# Designing a nanobody against a DUF3052 domain-containing protein

Our target is a DUF3052 domain-containing protein: MAGYSETPLFKKLGIKENFRLALINAPENFEEQLGELPLGVIVNDKSRQPLNLILFFTKKELELNKNFPKLAKRVAPAGMLWVAWPKKASGVTTDLSFDVVQEIGLNAGMVDTKICAVDAVWSGLRFVFRLKDRARMSEL

Our starting nanobody, numbered sequentially along its chain, is: DVQLVESGGGLVQPGGSLRLSCAASESDDSFHSDAWYRQGPGEQRELVAVIYISGELDYADSVKGRFTISRDNAKNMVYLLMSNLRPEDTAVYYCNRNWGEPWGQGTQVTVSS

The two are predicted to dock like this:
């Protein structure tokens, strides 16, 4: 756990009321770390509705490359895709780094807007659609 | 936790110019986008200009060619230069690097003949 910060993790991630979320490959008990979520939040909804937020945990570049484009298609035009990967200091084996994660997201057509610690083990990088692309996506 | 303080708003005639400023309360993490949003009377807050982490710039169609976002890293300042202002630009303007909450107090821009 990244200290006893007064800022709840769900606020750091940008989770708001009525959000549709997907948590993918999340560590055991991650939902406990999120704490009490805002009213109306739906986690791992089975509908085909666009998602406001995806949080994808991964340790492998090949897995991220394969899945990022698929996940991006599930994100609403104003939504976000967080990629979480292990910090160097965590001791967890990974071939991911900020530069690798950033490059994959940019190549998939999204843009990174925020980096933060998800917790003591995981770094997070948030991707959104570029402002110029979002109007076009809403028309389609 | 960095606080952002907006300033530079005011009353201006159509066709006029203003330069908004966004001051960070302290130096912080080095990897974030900087953005300007605005909220007109009875409207939802909308994103109008952004500098992405990569340095790429982007603007809403409604302000493209009239607004310029810039950053001075030495001063920890972000700016929005607004030119050829129109009555529909009337709003409270907010700078933000969180892509959402929390929001500052904002700075009021009023364009009125």

None of these binders has been made or tested; the structures and binding effects are all predictions.

## Y52→D

For this binder, Y52→D is predicted to hinder binding severely. The CDR2 tyrosine rests against the target's V111, T113 and R130 and hydrogen-bonds to the L131 backbone. With aspartate, no reliable pose emerges. Presumably a short, charged side chain cannot replace that broad ring.

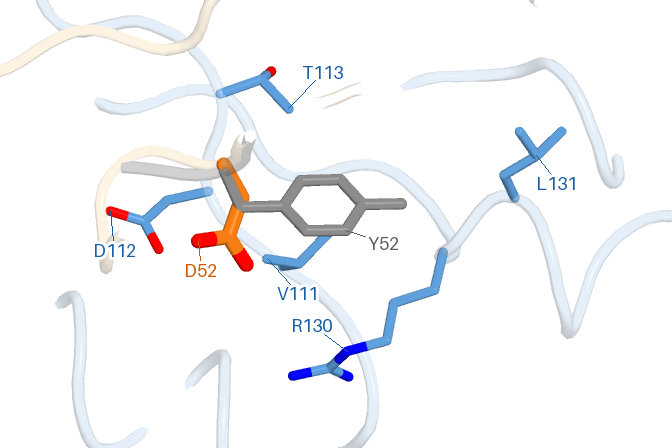
Y52→D on the earlier pose near target V111, T113 and R130, with the old side chain gray, the new orange and the target blue. Here and below, any dashes link polar atoms that lie close in one sampled model; the description keeps to bonds found in a majority of the models.

## D29→V, N98→L and W99→G

From what the model says, these replacements likely diminish binding greatly. D29 in CDR1 has no steady contact, but in CDR3, N98's backbone bonds to target R126, and W99 lies against target T113, R126 and V128. The candidate has no dependable pose. Losing tryptophan's surface may matter, though we cannot separate the changes.

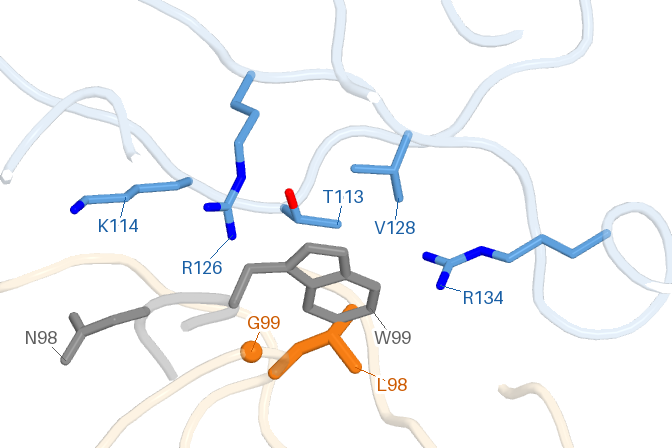
W99→G and N98→L near target T113, R126 and V128.

## E56→W

Following E56→W, this binder is expected to bind more tightly. The CDR2 glutamate forms a salt bridge with target R130. Tryptophan gives that up but stays against R130 and reaches the target's L106 and V111, suggesting that covering this nonpolar patch is worth more.

Nearby, the binder's I53 and L57 gain backbone hydrogen bonds to target D112 and R130, and its D58 now pairs with R130, although bonds to the T113 and K132 backbones change or disappear. This becomes the best design so far.

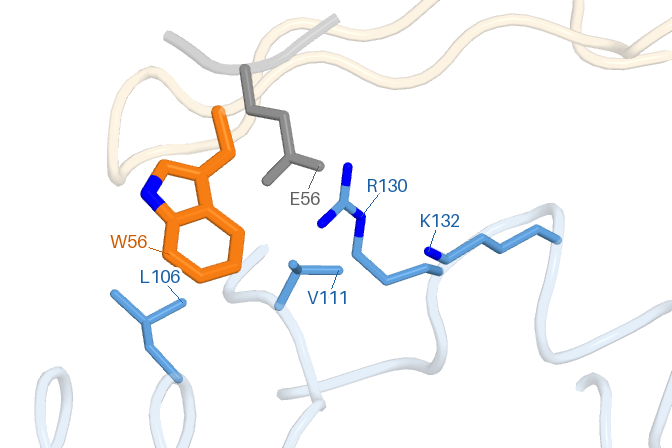
E56→W beside target L106, V111 and R130.

## F31→S and I53→A

For this binder, the pair sharply hinders predicted binding. F31 in CDR1 and I53 in CDR2 both touch target F98, and I53 also lies along target D112 to K114. Shrinking both probably removes too much nonpolar surface, and the model cannot place the candidate with confidence.

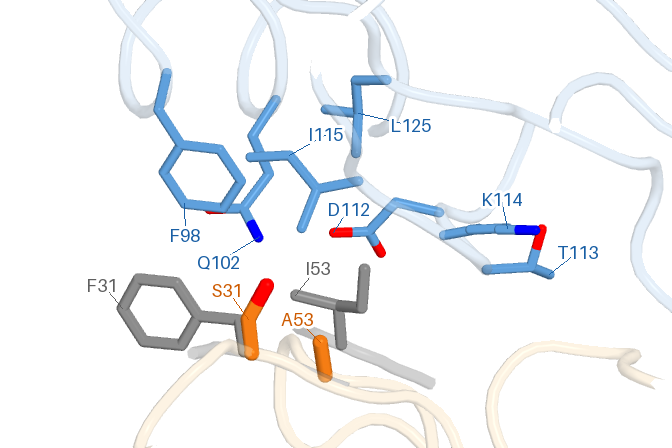
I53→A and F31→S on the earlier pose, near target F98 and D112 to K114.

## S33→R and D58→I

The model says these replacements likely weaken binding greatly. S33 in CDR1 hydrogen-bonds to the target's T113 backbone, while D58 in CDR2 pairs with target R130 and bonds to the L131 backbone. No convincing pose remains. Arginine may crowd the target's strand, and isoleucine's side chain can make neither of aspartate's bonds.

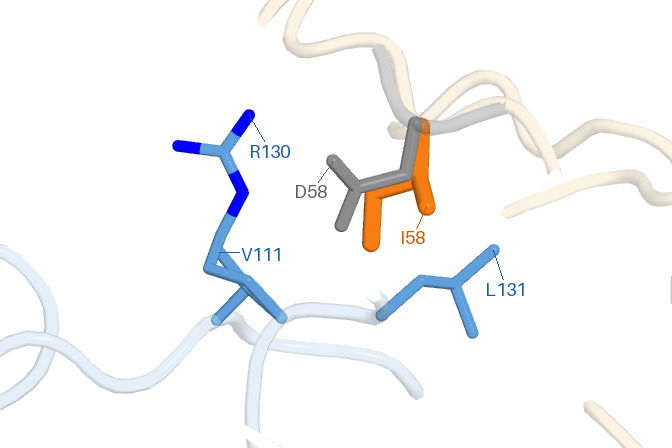
D58→I on the earlier pose, near target R130 and L131.

## N98→F

Following N98→F, we expect the binder to hold less tightly. Both side chains touch target K114, but the binder's S33 rearranges its hydrogen bonds, F31 gains a backbone bond to target I115, and I53 loses its bond to D112. Perhaps the extra bulk shifts the neighboring loops.

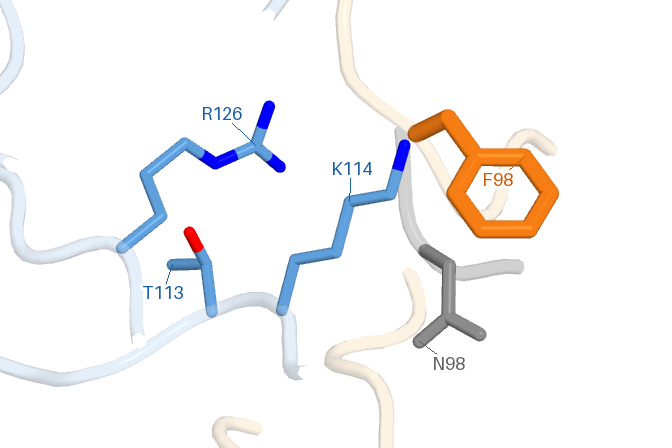
N98→F near target T113, K114 and R126.

## I53→L, L57→E and D58→Y

For this binder, these CDR2 replacements are predicted to hinder binding badly, and no reliable pose survives. They reshape I53 against the target's D112 to K114 strand, put a charge on L57, whose backbone bonds to target R130, and remove D58's salt bridge. Any of these could contribute.

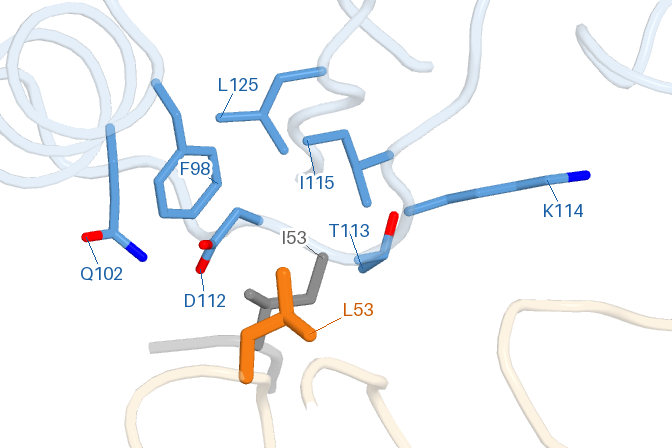
I53→L on the earlier pose, near target F98 and D112 to K114.

## S33→A, D58→E and N98→L

From what the model says, this combination likely diminishes binding. A33 stays against target T113, bonding backbone to backbone, and L98 trades target K114 for T113 and R126. E58 still bonds to target L131 but lacks the salt bridge to R130, and the binder's L57 also loses its bond there. Glutamate may be too long for this arrangement.

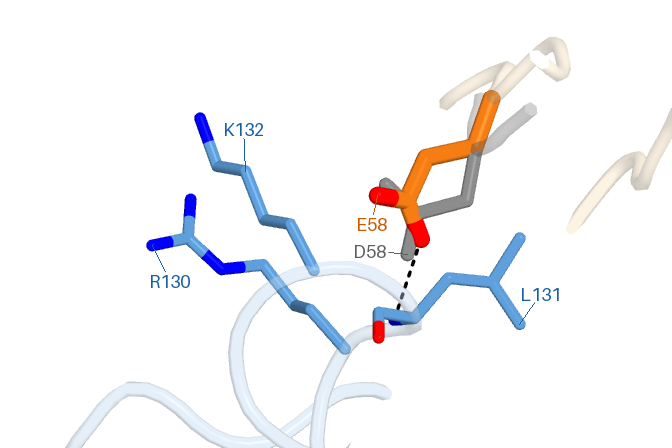
D58→E beside target R130, L131 and K132.

## Y52→I and I53→V

Following these replacements, the binder is predicted to bind far less tightly. The original residues cover the target's strand from V111 to K114, and with smaller ones the model finds no trustworthy pose. Being hydrophobic is apparently not enough; size and shape seem to count.

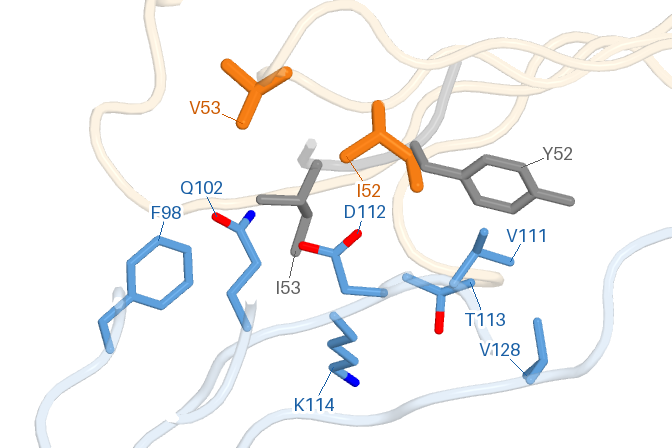
I53→V and Y52→I on the earlier pose, near target V111 to K114.

## S33→A

For this binder, S33→A is about neutral for predicted binding. Alanine keeps contact with target T113, and a backbone-to-backbone bond replaces serine's hydrogen bond. The hydroxyl therefore looks dispensable, which points to positions 58 or 98 for the earlier loss involving S33→A. We keep serine.

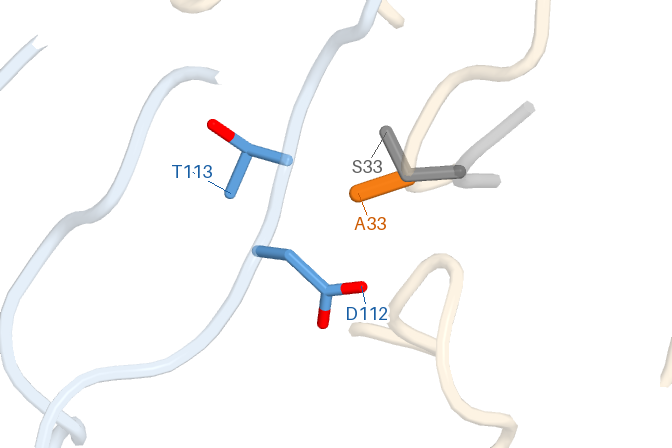
S33→A beside target D112 and T113.

## E101→W

According to the model, E101→W likely diminishes binding greatly. This CDR3 glutamate has no steady contact, and tryptophan only grazes target K11 and K16. Elsewhere some contacts form, while the binder's I53 loses its bond to target D112 and S54 leaves L106. The contacts do not readily explain so large a drop.

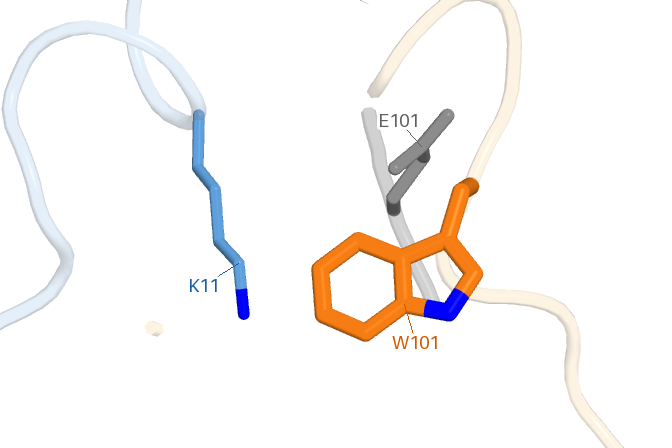
E101→W near target K11, with the old binder laid onto the new pose.

## F31→K and H32→N

Following these CDR1 replacements, we expect tighter binding. K31 keeps phenylalanine's contact with target F98 and adds I115, plausibly through lysine's long hydrocarbon stem. Position 32 has no steady contact before or after, though it could influence loop shape. Both replacements go forward in the best design so far.

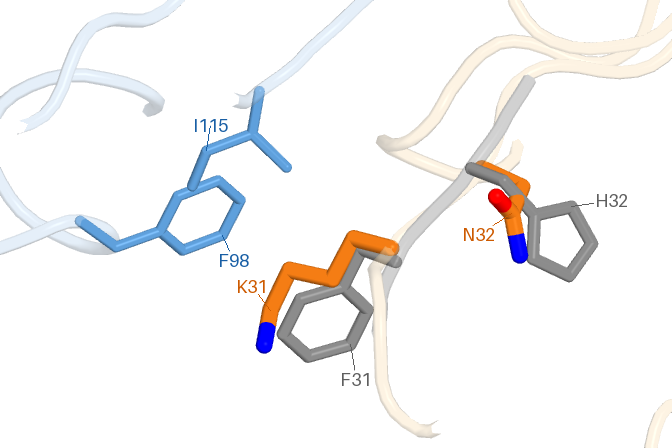
F31→K and H32→N near target F98 and I115.

## S30→G, N98→G and W99→R

For this binder, these replacements help predicted binding. G30 in CDR1 now brushes target I115, and position 98, already only lightly engaged, just grazes R126. R99 gives up tryptophan's contacts with target T113 and R126 and hydrogen-bonds to the A78 backbone.

The binder's K31 and S33 gain backbone bonds to target I115 and T113, while contact with F98 is lost. The glycines may let the loops settle along that strand, but no replacement is isolated. This is now the best design so far.

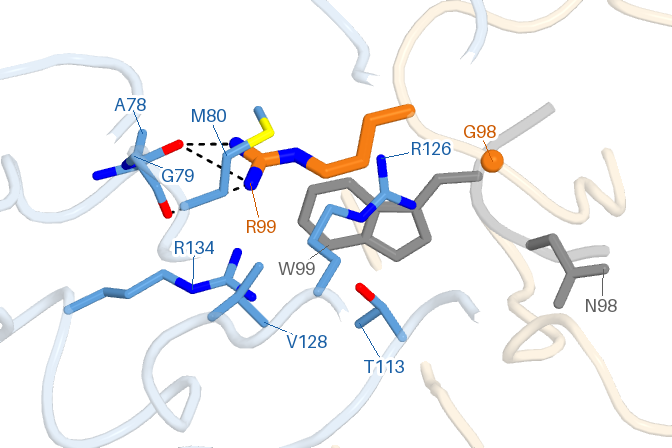
W99→R and N98→G near target A78, T113 and R126.

## D58→E and G98→L

The model suggests this pair likely weakens binding severely, and it offers no dependable pose. The candidate lengthens the binder's salt-bridge partner for target R130 and restores bulk near R126. Both residues also appeared in earlier weaker candidates, so either could be responsible.

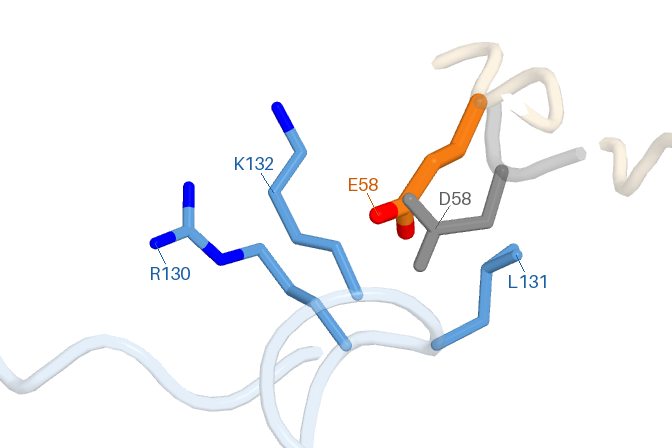
D58→E near target R130, L131 and K132.

## D34→M, W56→E and D58→E

Following these replacements, the binder is expected to bind less tightly. Position 34 in CDR1 makes no steady contact either way. E56 regains its salt bridge with target R130 but leaves L106 and V111, while E58 loses its own bridge and adds a bond to the K132 backbone. The result fits our earlier reading that tryptophan suits position 56.

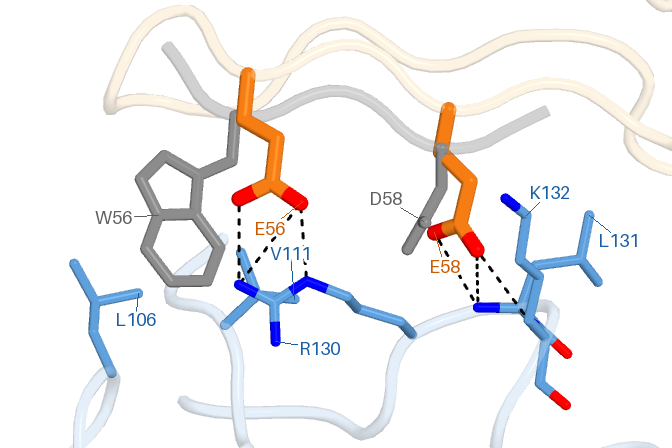
D58→E and W56→E near target L106, V111 and R130.

## What this target wants

Our best design overall carries S30→G, F31→K, H32→N, E56→W, N98→G and W99→R. It has a confidently modelled interface and is predicted to bind far better than the start.

Its sequence is: DVQLVESGGGLVQPGGSLRLSCAASESDDGKNSDAWYRQGPGEQRELVAVIYISGWLDYADSVKGRFTISRDNAKNMVYLLMSNLRPEDTAVYYCNRGRGEPWGQGTQVTVSS

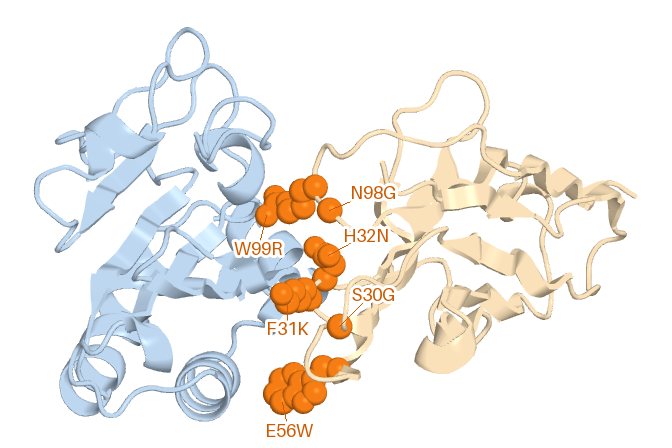
The final complex, with the target pale blue, the binder pale orange and side chains differing from the start as orange spheres.

The predictions favor a binder that follows the target's V111 to I115 strand, with backbone hydrogen bonds from positions 31, 33 and 53. They favor a long side chain at 31 and a small one at 33.

CDR2 carries much of the interface: the aromatic Y52 and branched I53 against the strand, S54 bonding to target D112, W56 over target L106 and V111, and the short, acidic D58 at target R130. Framework L47 adds contact with target L131. In CDR3, the favored combination is glycine at 98 with arginine at 99, reaching the target's A78 backbone.

The predictions argue against shrinking 52 or 53, replacing D58 even with glutamate, and placing bulky hydrophobic residues at 98 or 101, although several of these lessons rest on combined replacements.